# Mutations in a minibinder against a Paraburkholderia response regulator

The target is a response regulator from Paraburkholderia, possibly a single domain of it.

Target sequence: MNLPTSKHVVLLAEDDEAIARTWTEALRLNGFKVVWAAAGESALALAKTARPDLLLTDWLLPEIDGMTLRRLFREDPALIHVPIILALASPLALPDESASALQTVYLRKPVDVSLLCATVSALLGKASEAGKPPAVDDSAGKRWP

Starting binder sequence: SEEKRARVKELIEEVRQLVDKFVEDEDTRNVLKQMLNKILAQIASAPLEDLIASLEFTAKELRQTMKHNEEVRRRAEEIIEALKELAQ

A model of the two together, with the target as the first chain:
């Protein structure tokens, strides 16, 4: 098995099985564990037991849609810190990220899987560095008192 | 076409009225209205197919948000059908 051991769990909420397979394969090849739910209620139930590091959800999702799922994550102290990616098929109208105090990133479908994996990595990198001072020194070793 | 763009503009306002009247959650209402405003801002300049697809997405979200309100669900479905006919 050439896949790296994943440290981070991505909860994928996506009702289209073909899309879910494609995204899961790409994410796993990039070192992530993926737990998949085909509907919003099962995604919420899995979130409470699997404790994901990131939610990747389609916006239009059966039962509980992606926007409601996001709101419920932000209302739950165990999930409030989880970064969220919402995927939507609206060519002209992506909501502004500033509409939320916590990290939500909107991606326009069809989503390039390279962009998807890079976005997941960036969000998980930021989440894991929260609360740590940056070691701002670059190759030049510059420091401030 | 100018005639089709005028029809899309009418449908934007129909969705806005439903959102304003029936979507009680303020965050959801504001997100949907922001999306409608972005479509409307581009009514003259964007490709017609992109206007239609963006409004169809917004109407589908309204339908889902209000799935238990039969009046809103029916009107959202009528708007979605009108958009599909306009795309032909």
């Amino acid at each position: 098995m050439n896949l790296p051991t994943s440290k981070h769990v991505v909860l994928l909420a996506e009702d289209d099985e073909a899309i879910a397979r494609t995204w899961t394969e790409a994410l796993r090849l990039n070192g992530f564990k993926v737990v998949w739910a085909a509907a919003g209620e099962s995604a919420l139930a899995l979130a409470k037991t699997a404790r994901p590091d990131l939610l990747l959800t389609d916006w239009l999702l059966p039962e509980i849609d992606g926007m409601t799922l996001r709101r419920l994550f932000r209302e739950d102290p165990a999930l409030i810190h989880v970064p969220i990616i919402l995927a939507l098929a609206s060519p002209l109208a992506l909501p502004d990220e500033s509409a939320s105090a916590l990290q939500t990133v909107y991606l326009r479908k069809p989503v390039d899987v390279s962009l998807l994996c890079a976005t997941v990595s960036a969000l998980l990198g930021k989440a894991s560095e929260a609360g740590k001072p940056p070691a701002v020194d670059d190759s030049a070793g510059k420091r401030w008192p | 076409s100018e005639e089709k763009r005028a029809r899309v503009k009418e449908l934007i306002e129909e969705v806005r009225q439903l959102v304003d009247k029936f979507v009680e959650d303020e965050d959801t209402r504001n997100v949907l209205k922001q999306m409608l405003n972005k479509i409307l801002a581009q009514i003259a300049s964007a490709p017609l197919e992109d206007l239609i697809a963006s409004l169809e997405f917004t109407a589908k979200e309204l339908r889902q948000t209000m799935k238990h309100n039969e009046e809103v669900r029916r009107r959202a479905e009528e708007i979605i059908e009108a958009l599909k006919e306009l795309a032909q």

All structures and outcomes here are computer predictions, and real binding may differ.

## Polar side chains around the rim

Round 1 tests T65Q in binder helix 3, where threonine only grazes target Asp65. The modelled interaction gets stronger, and this variant becomes the parent, the design on which further mutations are made. Glutamine forms a hydrogen bond with target Thr68, probably because its longer side chain reaches a partner that threonine cannot.

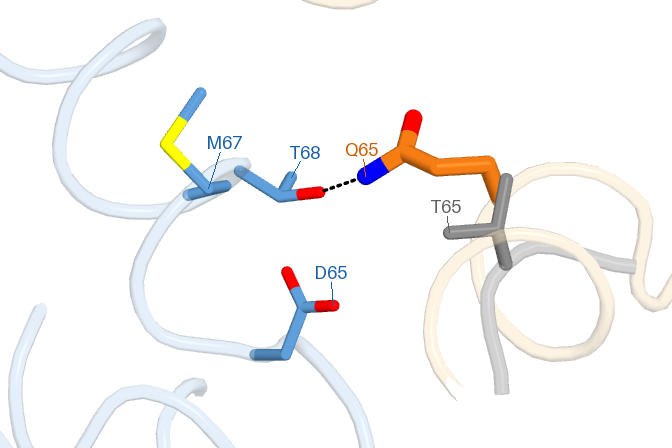
T65Q near target Asp65, Met67 and Thr68, with the old side chain in gray, the new one in orange and target residues in blue. Here and below, any dashes link polar atoms that lie close in one sampled model; a bond that most other predictions lack is treated as absent in the text.

Round 2 makes Q34E in binder helix 2. The glutamine rests against target Pro95 and Asp96 and hydrogen-bonds to the Asp96 backbone. Predicted affinity is essentially unchanged, so the parent stays. Glutamate keeps the Pro95 contact and the backbone bond, which may be why its negative charge is tolerated so near Asp96.

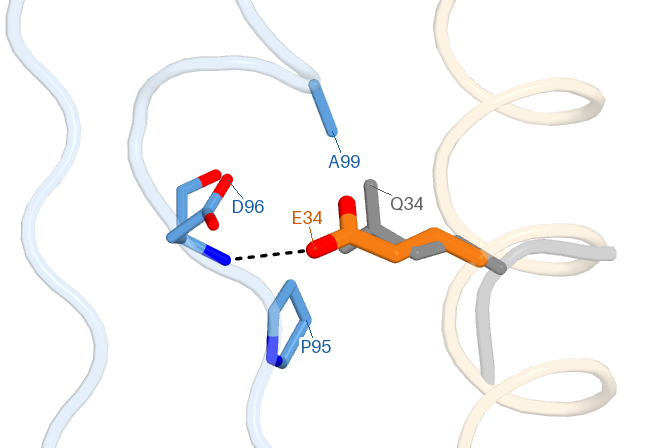
Q34E beside target Pro95, Asp96 and Ala99.

In round 3, K67R changes a binder loop lysine that brushes target Glu63. The modelled interaction holds steady, and the mutation is not kept. Arginine finds no lasting contact with the target, suggesting that little depends on which basic side chain sits here.

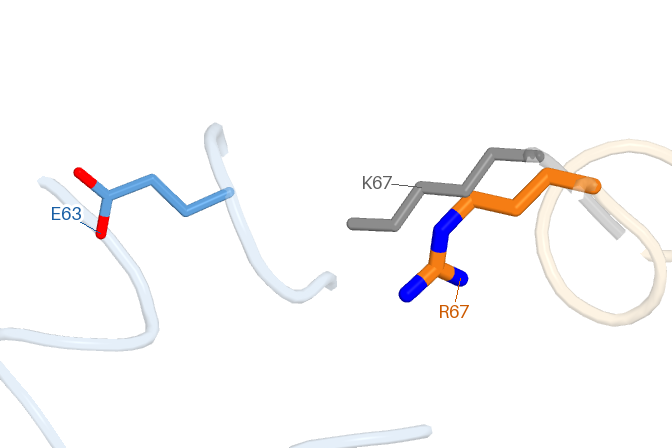
K67R near target Glu63.

## Contacts with target Trp59 and the loop from Ala89 to Asp96

Round 4 introduces K38H in binder helix 2. The lysine lies against target Ala93, hydrogen-bonds to the Leu94 backbone and forms a salt bridge with Asp96. This mutation is expected to reduce affinity and is dropped. Histidine retains only the Ala93 contact, although binder Thr28 now meets target Met67. The lost polar bonds may contribute, but a rigid ring may also simply fit poorly beside this loop.

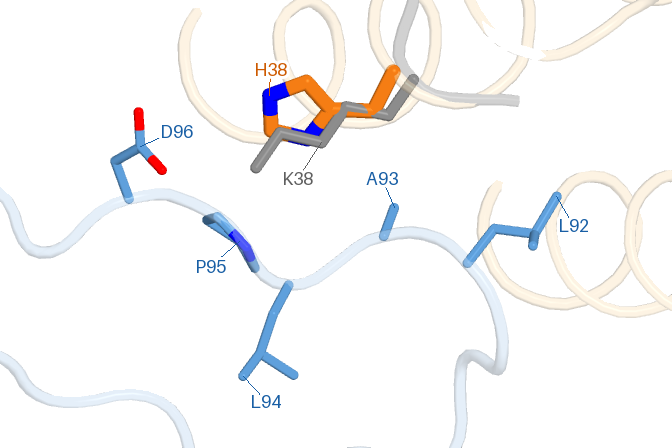
K38H along the target loop from Leu92 to Asp96.

Round 5 tries E61Q in binder helix 3, where glutamate leans on and hydrogen-bonds to target Trp59 while sitting close to the like charge of target Asp65. The modelled interaction gets weaker, and the parent is retained. Glutamine preserves both Trp59 contacts and removes the repulsion. Elsewhere, binder Gln65 gains a hydrogen bond to target Asp65, while binder Lys38 loses its salt bridge. These mixed changes do not clearly explain the decline.

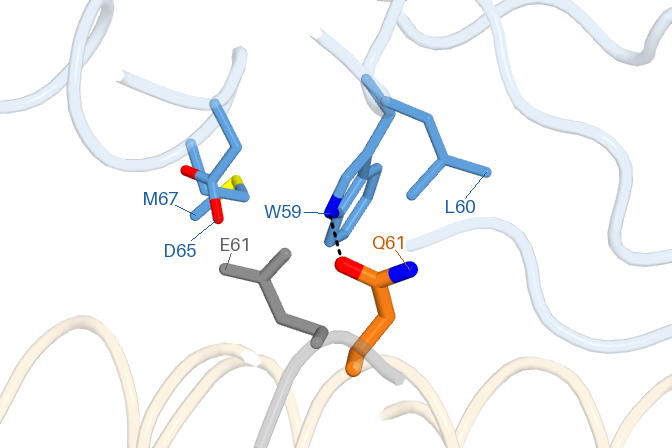
E61Q among target Trp59, Leu60, Asp65 and Met67.

In round 6, Q42Y replaces a glutamine in binder helix 2 that touches target Leu92 and hydrogen-bonds to its backbone. The mutation is expected to hurt badly and is discarded. The model can no longer place the binder with confidence. Tyrosine is probably too bulky and rigid to reproduce the amide's bond to the backbone.

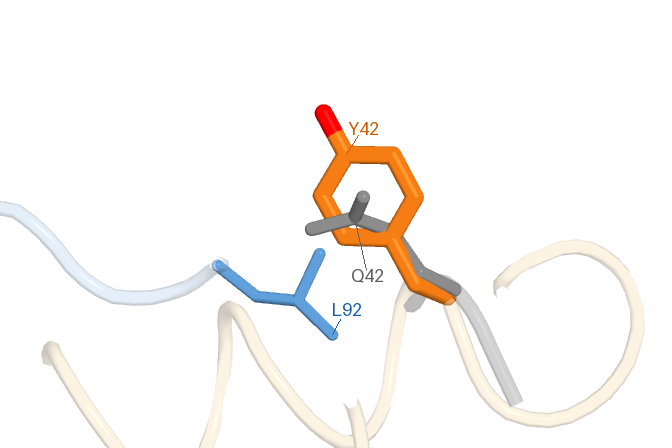
Q42Y next to target Leu92.

Round 7 examines F57Y in binder helix 3, whose phenylalanine nestles among target Trp59, Leu60, Leu88, Ala89 and Ser90. Expected affinity stays about level, and the parent is unchanged. Tyrosine keeps all these contacts and adds a hydrogen bond to the Ala89 backbone. The shared ring probably does the work, with the new bond only repaying the cost of taking a hydroxyl out of water.

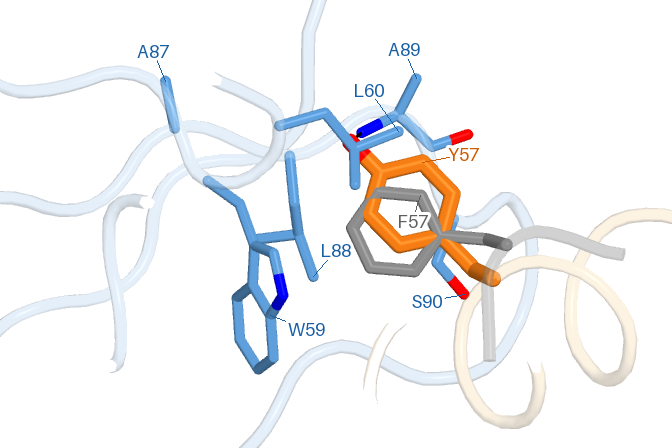
F57Y among target Trp59, Leu60 and Ala87 to Ser90.

Round 8 returns to binder Glu61, in contact with target Trp59 and near target Asp65, with E61K. The modelled interaction gets much weaker, so glutamate stays. No reliable binding arrangement emerges. A positive charge might seem to suit Asp65, but the space beside Trp59 may be unable to hold a long, charged lysine.

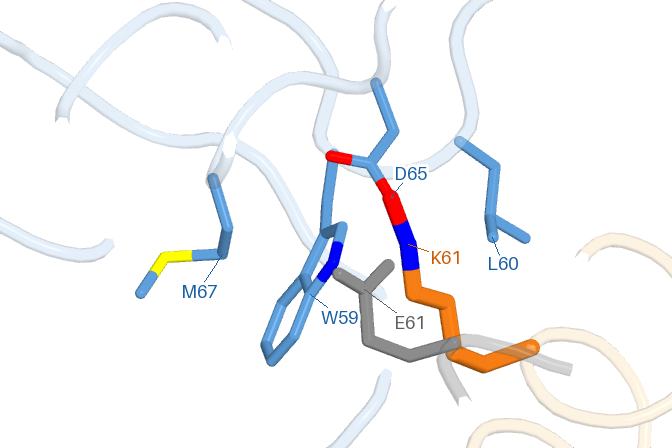
E61K near target Trp59, Leu60, Asp65 and Met67.

## Packing along binder helices 2 and 3

Round 9 makes V31E in binder helix 2, where valine sits against target Met67 and Pro95. A large loss of affinity is predicted, and the mutation is set aside. The binder's position becomes uncertain, probably because a carboxylate gives up its water here and receives little from these nonpolar neighbors in return.

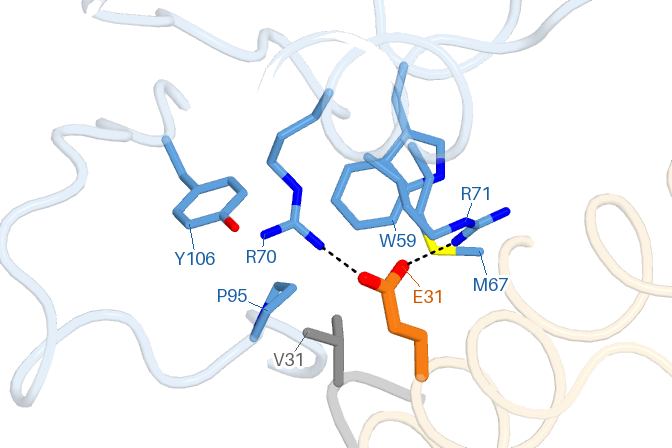
V31E with target Trp59, Met67, Arg70, Arg71, Pro95 and Tyr106.

In round 10, M35Q alters a methionine one turn along the same helix, which contacts target Trp59, Ala93 and Pro95. It is expected to hurt severely and is not carried forward. The prediction does not settle on a complex. Glutamine is close to methionine in size, so its polarity is the likely problem on this hydrophobic patch.

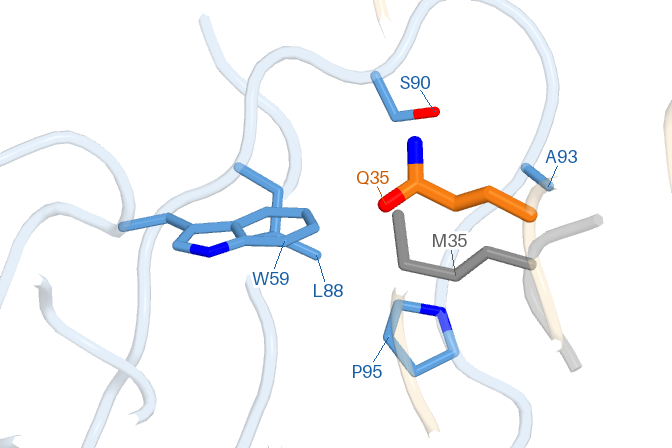
M35Q among target Trp59, Leu88, Ser90, Ala93 and Pro95.

Round 11 tests K38Y at the binder lysine that engages target Ala93, the Leu94 backbone and Asp96. The modelled interaction weakens sharply, and the parent stands. There is no trustworthy pose from which to read contacts. Tyrosine fares worse than the smaller histidine, which suggests that rings crowd this site.

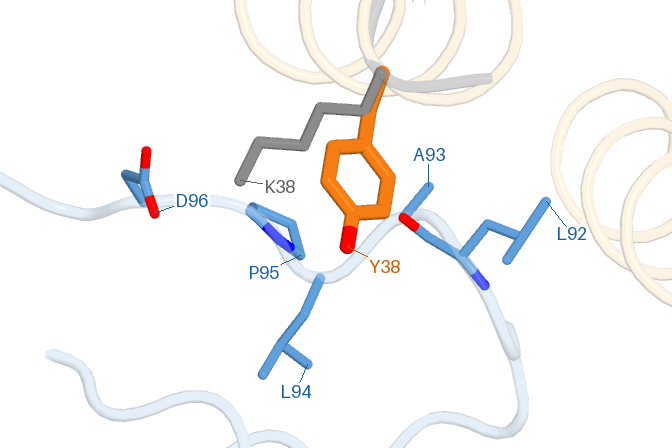
K38Y laid onto the parent's pose, beside target Leu92 to Asp96.

Round 12 introduces I39L in binder helix 2, where isoleucine touches target Ala93. Although conservative, the mutation is expected to reduce affinity greatly and is dropped. The binder no longer docks convincingly. The modest original contact does not explain so large an effect, though leucine's different branching could disturb the fit between the binder's helices.

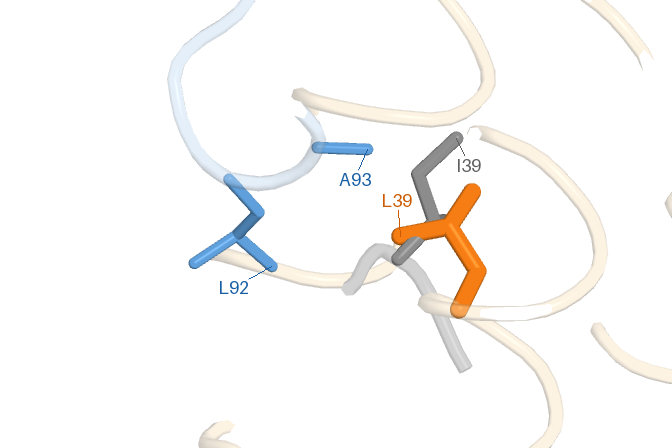
I39L near target Leu92 and Ala93.

Round 13 tries L51Y in binder helix 3, at a leucine that lies against target Leu92. Predicted affinity falls steeply, so leucine is kept. The model gives no dependable placement for the variant. Binder Gln42, Ala46, Asp50 and Ser54 also surround Leu92 in the starting design, probably leaving little room for an aromatic ring.

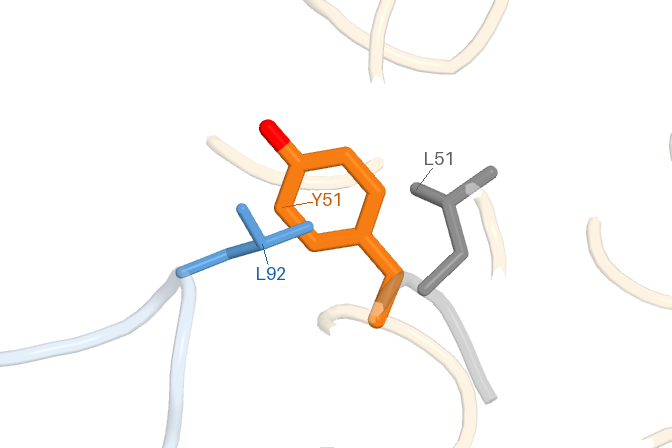
L51Y laid onto the parent's pose, next to target Leu92.

## Positions around the Trp59 patch

In round 14, L32M changes a leucine in binder helix 2 that has no stable contact with the target. The mutation is expected to help, and it joins T65Q in the new parent. Methionine makes no stable target contact either, but binder Thr28 now rests on target Met67. The benefit is probably indirect, perhaps a small adjustment in how the helix sits.

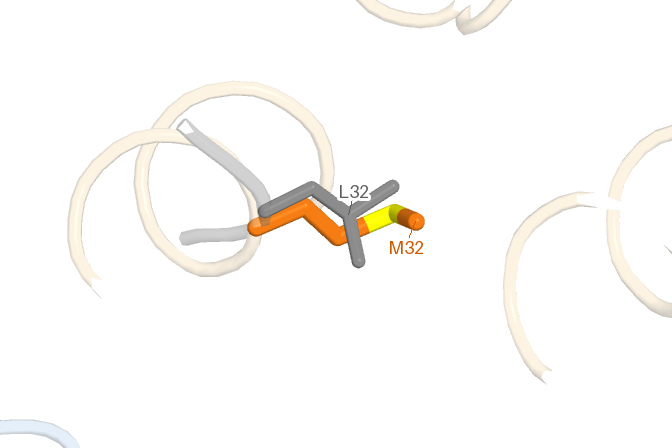
L32M, with no target residue close enough to be drawn.

Round 15 makes E61A, removing the binder glutamate that hydrogen-bonds to target Trp59 and lies near target Asp65. The modelled interaction gets much stronger, and the variant becomes the parent. Alanine still touches Trp59, without the hydrogen bond. Binder Met35 now reaches target Leu88, binder Gln64 hydrogen-bonds to the target Leu61 backbone, and binder Asp25 is no longer close to the like charge of target Glu75. Since neutral glutamine was predicted to hurt here, charge removal alone is an unlikely explanation. A small, nonpolar side chain probably lets the surfaces settle closer together.

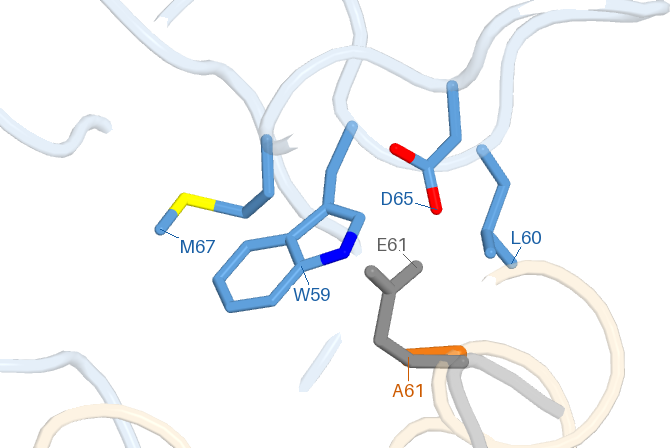
E61A among target Trp59, Leu60, Asp65 and Met67.

Round 16 tests M35R at the binder methionine that now contacts target Trp59, Leu88, Ala93 and Pro95. It is expected to reduce affinity drastically and is discarded. The binding mode becomes unresolved, as it did with glutamine. Both results suggest that this patch rejects polar groups, and arginine adds bulk and charge as well.

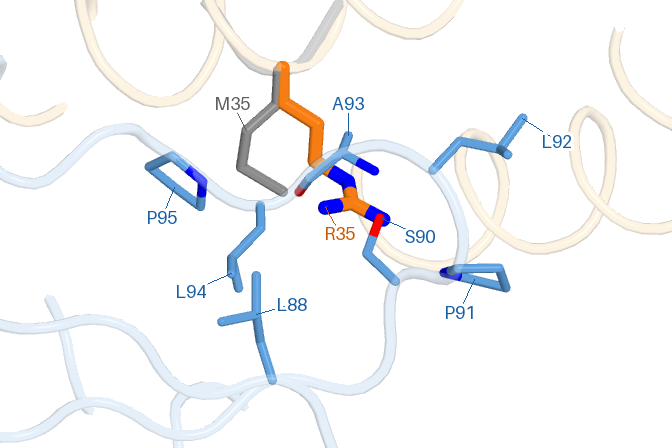
M35R laid onto the parent's pose, near target Leu88 and Ser90 to Pro95.

In round 17, K38D replaces the binder lysine that still touches target Ala93 and bonds to the Leu94 backbone and Asp96. The modelled interaction is about as strong as before, and the parent is retained. Aspartate keeps only the Ala93 contact. Binder Gln34 loses its Pro95 contact and its bond to the Asp96 backbone, while binder Met32 gains contact with target Trp59. The salt bridge therefore seems dispensable in this parent, and ring shape may better explain the histidine and tyrosine results, though those arose in an earlier parent.

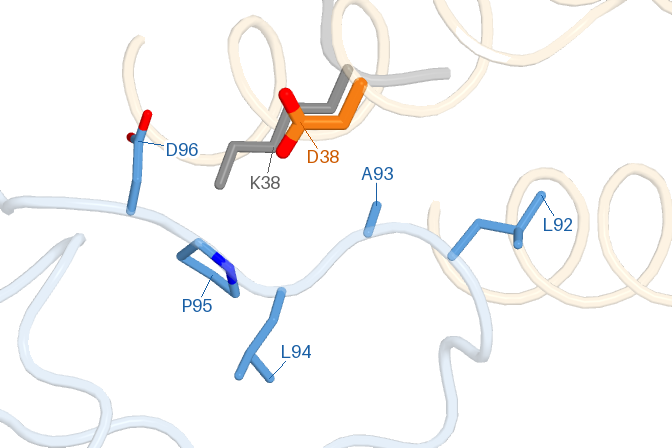
K38D along target Leu92 to Asp96.

## The resulting interface

The best design comes from round 15 and carries T65Q, L32M and E61A. Its interface is confidently modelled, and its predicted interaction is much stronger than that of the starting design.

Final binder sequence: SEEKRARVKELIEEVRQLVDKFVEDEDTRNVMKQMLNKILAQIASAPLEDLIASLEFTAKALRQQMKHNEEVRRRAEEIIEALKELAQ

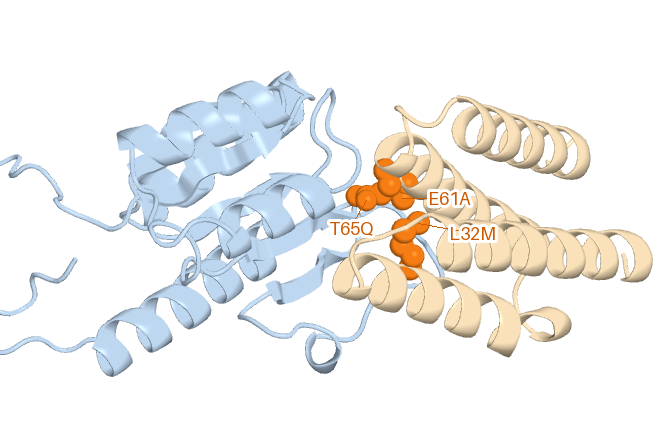
The final complex, with the target in pale blue, the binder in pale orange and the side chains that differ from the start as orange spheres.

The predictions favor a nonpolar center over target Trp59, Met67, Leu88, Ala93 and Pro95. On the binder, this means hydrophobic Val31 and Met35, isoleucine rather than leucine at 39, phenylalanine or tyrosine at 57, and a small alanine at 61. Methionine is preferred to leucine at 32, apparently for indirect reasons. Around target Leu92, the model favors binder Leu51 and the backbone-bonding Gln42.

Polar side chains suit the rim, where binder Gln65 reaches target Asp65 and Thr68. Binder Asp27 pairs with target Arg70, though its importance is untested. Binder positions 34, 38 and 67 each accept an alternative polar residue with little predicted effect.

The predictions argue against charge at binder position 31, polar groups at 35, long polar side chains at 61, and aromatic rings at 38, 42 and 51. For this target, they favor a close nonpolar fit at the center, even at the price of a hydrogen bond.